The target is a lysozyme inhibitor LprI-like N-terminal domain-containing protein from Enterobacterales, or possibly one domain of it: MVRYFLNCIFGAALSTFAINVYAELNSGSIVENKEVAACIAKGGDNDSECLSSVSKMTEAKLNTAYQDKLKEISNYDYSQWWMGEKRQREEMKDAFIRSQELWLKYRQDYCKAASAGAEGIDGYSAIALSCQINMAIRRRDEIRMVHPDLSEG

The starting design is a minibinder of 94 residues: GIYFDENGNLRLDYDKDDYDDPDIVATFFEVAALFVADDGDPDEAEKYLDQLADIAEEARRKGLISDEQFEEVEELLDEYSDEVEERRRRKRRR

Structure prediction before any mutation:
């Protein structure tokens, strides 16, 4: 590993350095995403396939988290709830479904606002996409926090 | 690019006859590794890093990346695996 760094400085060192720099750039900003930045730094205009890959992976993981949570909510043994009433159980599932519907609209408007200063500039699409990806990653975490069993939360 | 198939497994979709750029293929691995290493579940992150290692070996065998690029990808995957393990340890201490 140390020998490899010295002998492949343009190839291996650049890739390692670029990844570390992009990780630092992504701390704290919703319009900066390290995977998007890595695509752009390494690929120039061949970055469109790289960016599409990141976008598709992001949306697939979001949908998987959502569907897995729907299954958890649907399969839980609600006889363990203090009241356990049918209305309360149906209200949890309906509220969760509706929360995702509202969140998708929230993300679009939020990211439109967050990227507005870059409209018309080269790189606008990457800034807007970075926001979409970062919001989806945060939403996956929020989805994972919802449990019918409150002790799991 | 690299993305999840319908079964949730990673795959590489790259046609060397349509594109002839092994540097972009190596970039797919580096970016995918970065993406999956940040998974909040360390067991999922490790699973995907293992899948990327298998796919990178196949890509090298098919001539999609050079032996040097493969070594770089493997070193990167090892670094992310170490970071995932450290994150798992910190999570348990909280």
């Amino acid at each position: 590993m140390v020998r490899y760094f010295l002998n492949c400085i343009f190839g291996a060192a650049l890739s390692t350095f670029a990844i570390n720099v992009y990780a630092e750039l992504n701390s704290g900003s919703i319009v900066e995403n390290k995977e998007v930045a890595a695509c752009i730094a390494k690929g120039g205009d061949n970055d469109s396939e790289c960016l599409s890959s990141v976008s598709k992976m992001t949306e697939a993981k979001l949908n998987t988290a959502y569907q897995d949570k729907l299954k958890e909510i649907s399969n839980y043994d609600y006889s363990q709830w203090w009241m356990g009433e049918k209305r309360q159980r149906e209200e949890m599932k309906d509220a969760f479904i509706r929360s995702q519907e509202l969140w998708l609209k929230y993300r679009q408007d939020y990211c439109k606002a967050a990227s507005a200063g870059a409209e018309g500039i080269d790189g606008y699409s990457a800034i807007a996409l970075s926001c979409q990806i970062n919001m989806a990653i945060r939403r996956r975490d929020e989805i994972r926090m919802v449990h019918p069993d409150l002790s799991e939360g | 690019g690299i993305y999840f198939d319908e079964n949730g497994n990673l795959r590489l979709d790259y046609d060397k006859d349509d594109y002839d750029d092994p540097d972009i293929v190596a970039t797919f691995f580096e970016v995918a590794a970065l993406f999956v290493a940040d998974d909040g579940d360390p067991d999922e992150a490790e699973k995907y890093l293992d899948q990327l290692a298998d796919i990178a070996e196949e890509a090298r065998r098919k001539g999609l990346i050079s032996d040097e690029q493969f070594e770089e990808v493997e070193e990167l995957l090892d670094e992310y695996s170490d970071e995932v393990e450290e994150r798992r340890r910190r999570k348990r201490r909280r």

The site is mostly helical. Target residues A38, C39, C50, V54 and M57 offer nonpolar surface among the charged K34, E35, E49, K56, K61 and R140, and a target loop runs from K42 to N46. The binder meets this surface with its first helix, its first strand and nearby loops. All structures and outcomes here are computed rather than measured, so a change in binding reflects how a predictive model judges the interface. Each design is made from the best one so far, called the parent sequence.

The first design mutates E to D at position 75, in the binder's third helix, where the glutamate has no lasting contact with the target. Predicted affinity after this mutation is improved. The shorter aspartate also stays off the target, but binder Y19 gains a hydrogen bond to target E49, while binder D21 loses its bond to target N46. Any benefit is presumably indirect, since contacts at position 75 do not explain it. D75 joins the parent sequence.

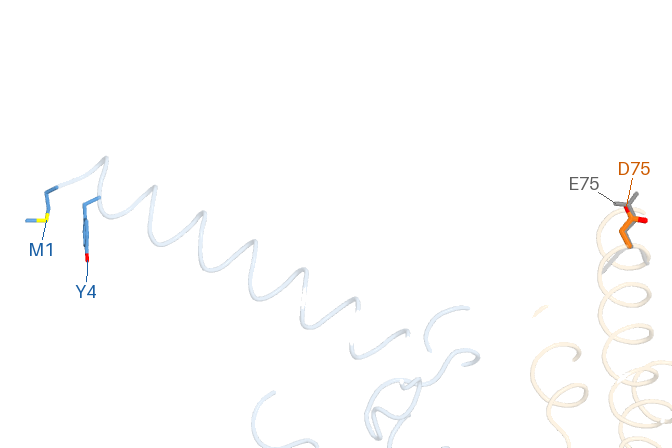
E to D at position 75, with the old side chain in gray, the new one in orange, and target M1 and Y4 in blue. Only one of the repeated predictions is pictured each time, with dashes for its possible hydrogen bonds; some don't hold up in repeat predictions, and the text doesn't count them.

The next design combines Y to R at position 19 with F to N at position 35. Binder Y19, in a loop, rests against target N46 and E49 and hydrogen-bonds to the latter. Binder F35, in the first helix, lies against target E35, M57, T58 and K61. Incorporating both mutations is predicted to reduce affinity, so neither is kept. R19 finds no stable partner. N35 hydrogen-bonds to target E35, T58 and K61 and still touches M57. These polar bonds may not repay the loss of a broad nonpolar ring, though either mutation could be responsible.

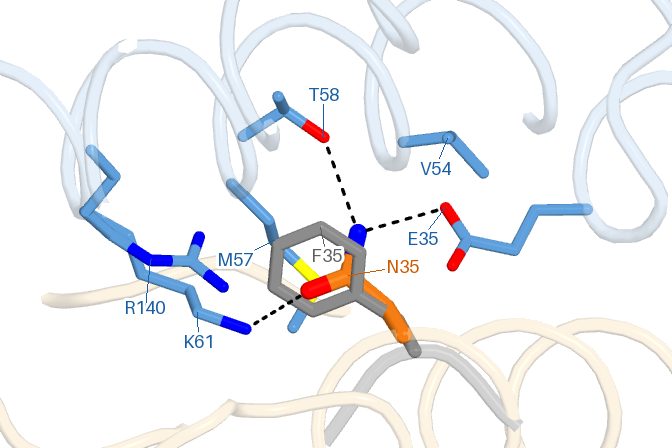
F to N at position 35, with target E35, V54, M57, T58, K61 and R140.

Y to N at position 19 comes paired with L to N at position 34. The tyrosine contacts target N46 and E49, and the leucine, in the first helix, leans on target K34 and E35. Against the target, this form is predicted to perform far worse than the parent sequence. N19 makes no lasting contact. N34 hydrogen-bonds to the leucine's former partners, but binder V31 loses its packing against target A38 and C50. New hydrogen bonds need not be a net gain, because polar groups must first give up water. The two mutations' effects cannot be separated here.

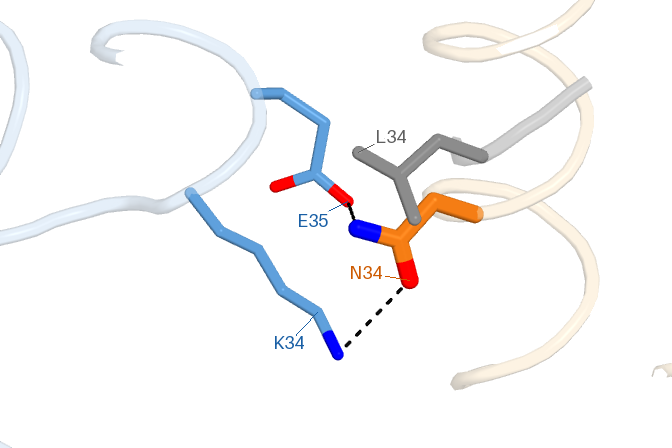
L to N at position 34, with target K34 and E35.

Two mutations in the first helix follow, A to M at position 32 and F to V at position 35. Binder A32 only grazes target M57, while F35 covers target E35, M57, T58 and K61. Carrying both, the binder is expected to be much weaker than the parent sequence. No reliable bound arrangement emerges, so new contacts cannot be read. Methionine may crowd the interface, or valine, which is short and poorly suited to helices, may leave a gap.

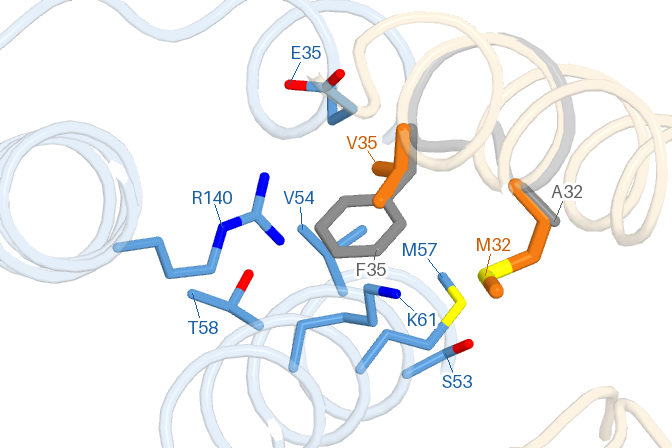
F to V at position 35 and A to M at position 32, overlaid on the parent complex, with target residues including E35, V54, M57 and K61.

D to Q at position 39 alters a binder loop residue that, in the current parent sequence, forms salt bridges with target K61 and R144. In the modelled complex, this variant binds far less favorably, and its placement is uncertain. Glutamine can hydrogen-bond but is neutral, which suggests that these basic target residues want a negative charge nearby. Its extra length could also matter.

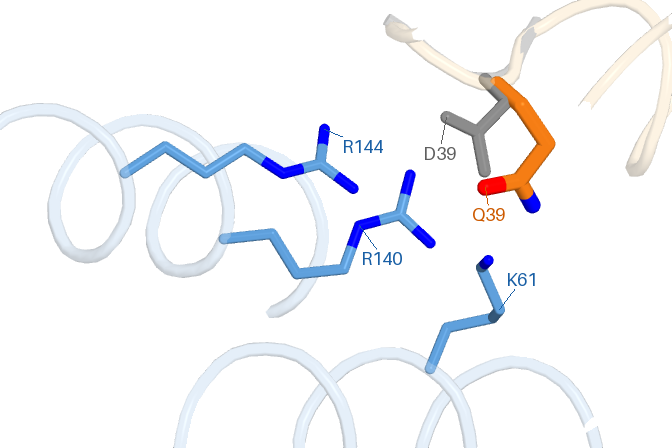
D to Q at position 39, overlaid on the parent complex, with target K61, R140 and R144.

F to W at position 35 replaces the ring that sits against target E35, M57, T58 and K61. Predicted affinity after this single mutation is sharply reduced, and the binder has no dependable position on the target. Tryptophan is aromatic and largely nonpolar too, so the likely problem is fit: its larger ring system may need more room than this surface allows.

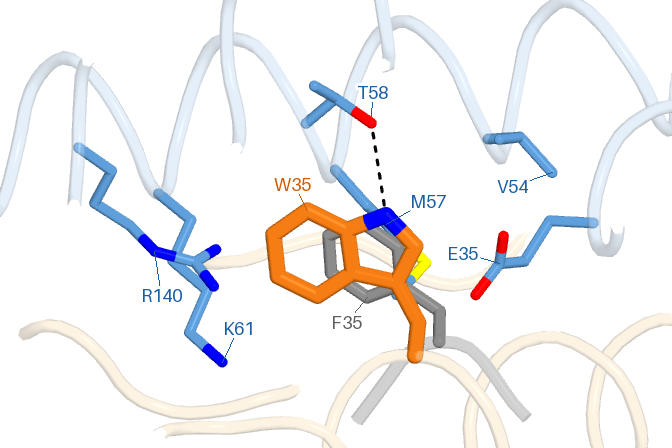
F to W at position 35, with target E35, V54, M57, T58, K61 and R140.

Another design mutates D to Y at position 21, a binder loop residue that only brushes target G43 and N46. Incorporating the tyrosine is expected to reduce affinity greatly. The resulting complex is too uncertain to interpret. A bulky ring may crowd the target loop, or the aspartate may help shape the binder just ahead of its first helix. Light contact does not guarantee that a position is free to change.

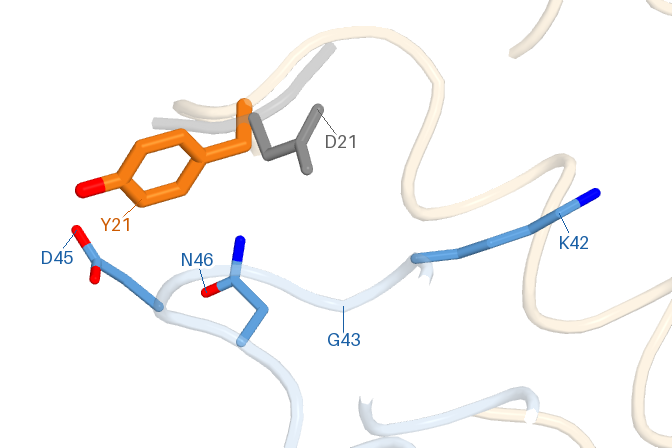
D to Y at position 21, overlaid on the parent complex, with target K42, G43, D45 and N46.

F to L at position 28 is combined with P to Y at position 42. Binder F28, in the first helix, presses against target E49 and C50, while P42, in the second, has no regular target partner. Against the target, this form is computed to perform far worse than the parent sequence, with no well-defined binding mode. Losing the aromatic face could weaken packing, and replacing proline could disturb the binder's fold, but neither cause is isolated.

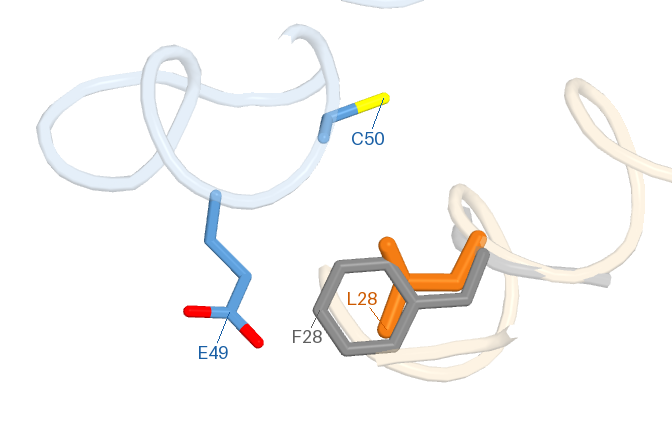
F to L at position 28, overlaid on the parent complex, with target E49 and C50.

F to L at position 28 appears again, now with E to L at position 30. Besides the ring against target E49 and C50, this replaces a first-helix glutamate that touches target K42 and forms a salt bridge with it. Carrying these mutations, the binder is predicted to be much weaker than the parent sequence. It shifts on the target: L28 reaches only C50, L30 has no stable contact, and binder Y19 leaves target N46. Reduced packing and the missing charge pair may both contribute.

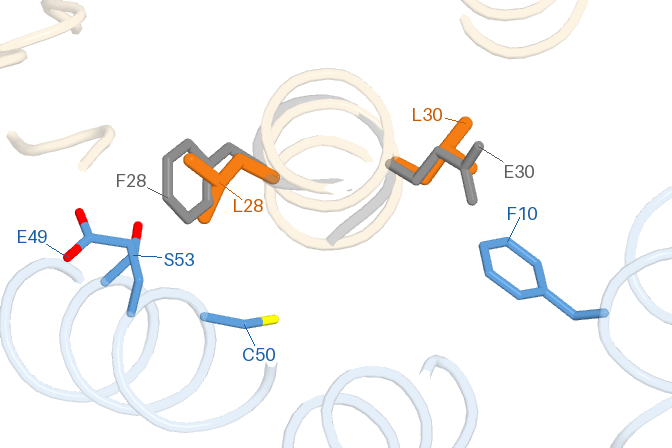
F to L at position 28 and E to L at position 30, with the parent binder overlaid on the new arrangement beside target F10, E49, C50 and S53.

A to Y at position 32 changes the small first-helix residue that just reaches target M57. In the modelled complex, the variant binds far less favorably than the parent sequence and cannot be placed reliably. Together with the earlier design containing methionine here, this suggests that there is little room for a large side chain.

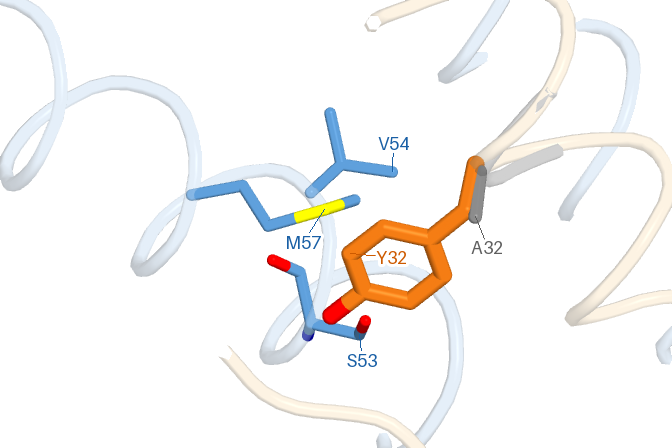
A to Y at position 32, overlaid on the parent complex, with target S53, V54 and M57.

D to G at position 20 removes a binder loop side chain with no persistent target contact. Predicted affinity after this mutation is reduced. Glycine makes no lasting contact either, but binder Y19 loses its packing against target N46, and binder D18 comes near the similarly charged target E49. Glycine's flexibility may let the loop settle less favorably.

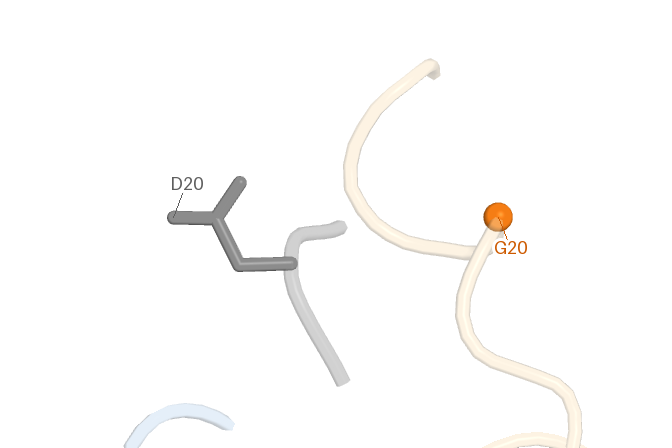
D to G at position 20, with the parent binder overlaid on the new arrangement and no target residue close enough to draw.

I to S at position 24 is paired with R to S at position 87. Binder I24, early in the first helix, lies against target G43 and N46, while R87, in the third, has no consistent target contact. Against the target, this form is predicted to perform better than the parent sequence. S24 still touches target N46 and now hydrogen-bonds to it, and S87 stays off the target. Elsewhere, binder D38 packs against target K34 and binder E44 forms a salt bridge with target K61, although binder D20 approaches the like charge of target E49. A small polar residue plausibly suits the polar target loop, but the credit cannot be assigned to one mutation. Both serines join the parent sequence.

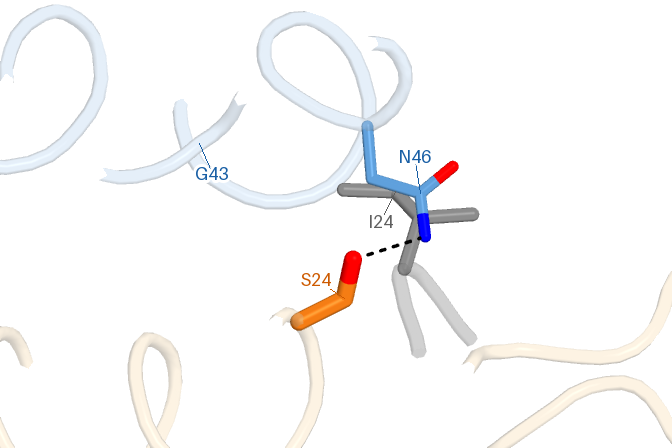
I to S at position 24, with target G43 and N46.

S to Y at position 24 comes with Y to W at position 80. The serine hydrogen-bonds to target N46, and binder Y80, in the third helix, has no stable target partner. Carrying the pair, the binder is expected to be weaker than the parent sequence. Yet Y24 touches target G43, N46 and E49 and hydrogen-bonds to the backbone of N46, E49 and C50, while binder Y3 gains a bond to target E49. These contacts do not explain the loss. Accommodating either larger side chain may carry a cost.

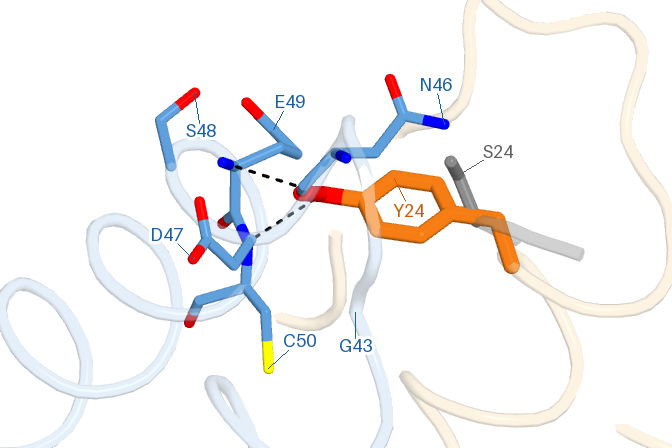
S to Y at position 24, with target G43, N46, D47, S48, E49 and C50.

F to M at position 35 puts a flexible nonpolar chain in place of the ring against target E35, M57, T58 and K61. In the modelled complex, this variant binds less favorably than the parent sequence. M35 contacts target E35, V54, M57 and T58, with a backbone hydrogen bond to K61. However, the salt bridges from binder D39 to target R140 and from binder E44 to target K61 disappear. Taken with the asparagine, valine and tryptophan designs, this suggests that phenylalanine's particular size and flat shape matter.

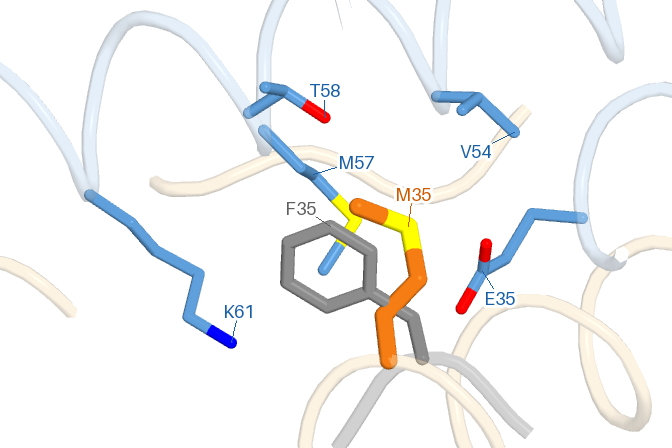
F to M at position 35, with target E35, V54, M57, T58 and K61.

L to F at position 34 is combined with E to V at position 83. Binder L34 rests on target K34 and E35, and E83, in the third helix, makes only glancing contact with target I19. Incorporating both is predicted to reduce affinity severely, leaving no trustworthy picture of the complex. The rigid ring may fit less well than leucine, or valine may unsettle the third helix.

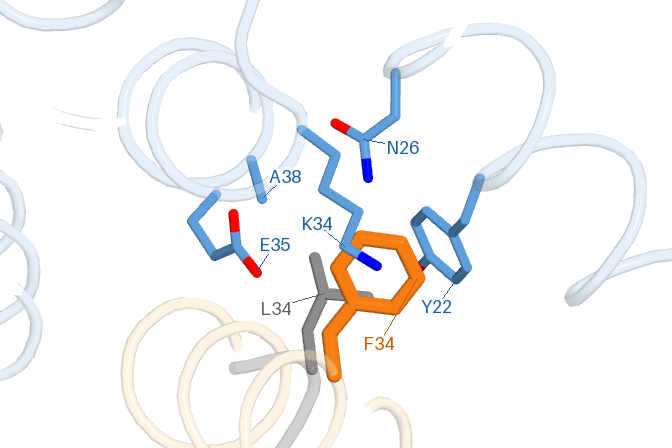
L to F at position 34, overlaid on the parent complex, with target Y22, N26, K34, E35 and A38.

F to Y at position 28 adds a hydroxyl to the ring lying against target E49 and C50. Against the target, this form is predicted to perform better than the parent sequence. Y28 keeps that packing and hydrogen-bonds to target N46, while binder S24 gives up its earlier contacts with that residue and bonds to the loop's backbone. Binder Y3 gains a bond to target E49, from which binder D20 moves away. Binder D21 bonds to the backbone of target D45, despite their like charges. Tyrosine probably helps by adding a polar tip while preserving the aromatic face that both leucine designs lack. Y28 is kept.

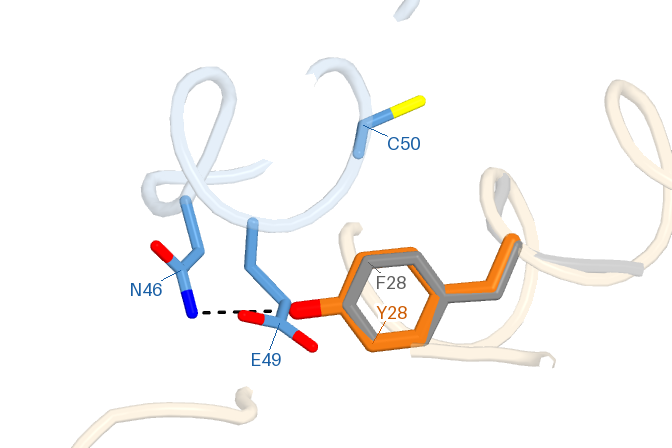
F to Y at position 28, with target N46, E49 and C50.

The best design overall carries E to D at position 75, I to S at position 24, R to S at position 87 and F to Y at position 28. It is predicted to bind far better than the starting design, with a confidently modelled interface.

Its sequence is: GIYFDENGNLRLDYDKDDYDDPDSVATYFEVAALFVADDGDPDEAEKYLDQLADIAEEARRKGLISDEQFEEVEDLLDEYSDEVEESRRRKRRR

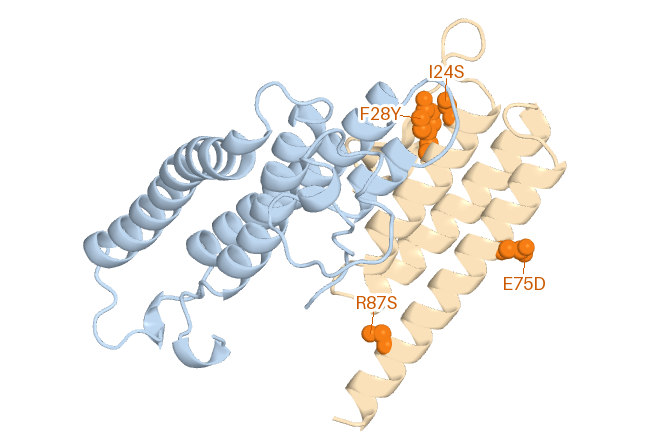
The whole final complex, with the target in pale blue, the binder in pale orange, and side chains that differ from the start as orange spheres.

For this target, the predictions favor a first helix with closely fitted nonpolar side chains. Binder F35 lies against target E35, M57, T58 and K61, and binder L34 against target K34 and E35. Position 28 prefers an aromatic ring over target E49 and C50, best of those tried a tyrosine that also reaches N46. Small residues are favored alongside: alanine at 32 and, less certainly, serine at 24. Binder V31 packs against target A38, C39 and C50, and the first strand contacts target E49, S53, K56, M57 and K61, though no mutation tests either.

Around this core, the predictions favor acidic binder residues facing basic target ones: D39 with K61 and a nearby arginine, E30 with K42, and the untested D38 with R3 and K34. They argue against bulk at binder positions 21 and 32, glycine at 20, neutralizing D39 and replacing F35. On the weaker evidence of paired mutations, they also discourage replacing Y19, E30 or L34. Added hydrogen bonds appear most useful when they leave the core packing intact.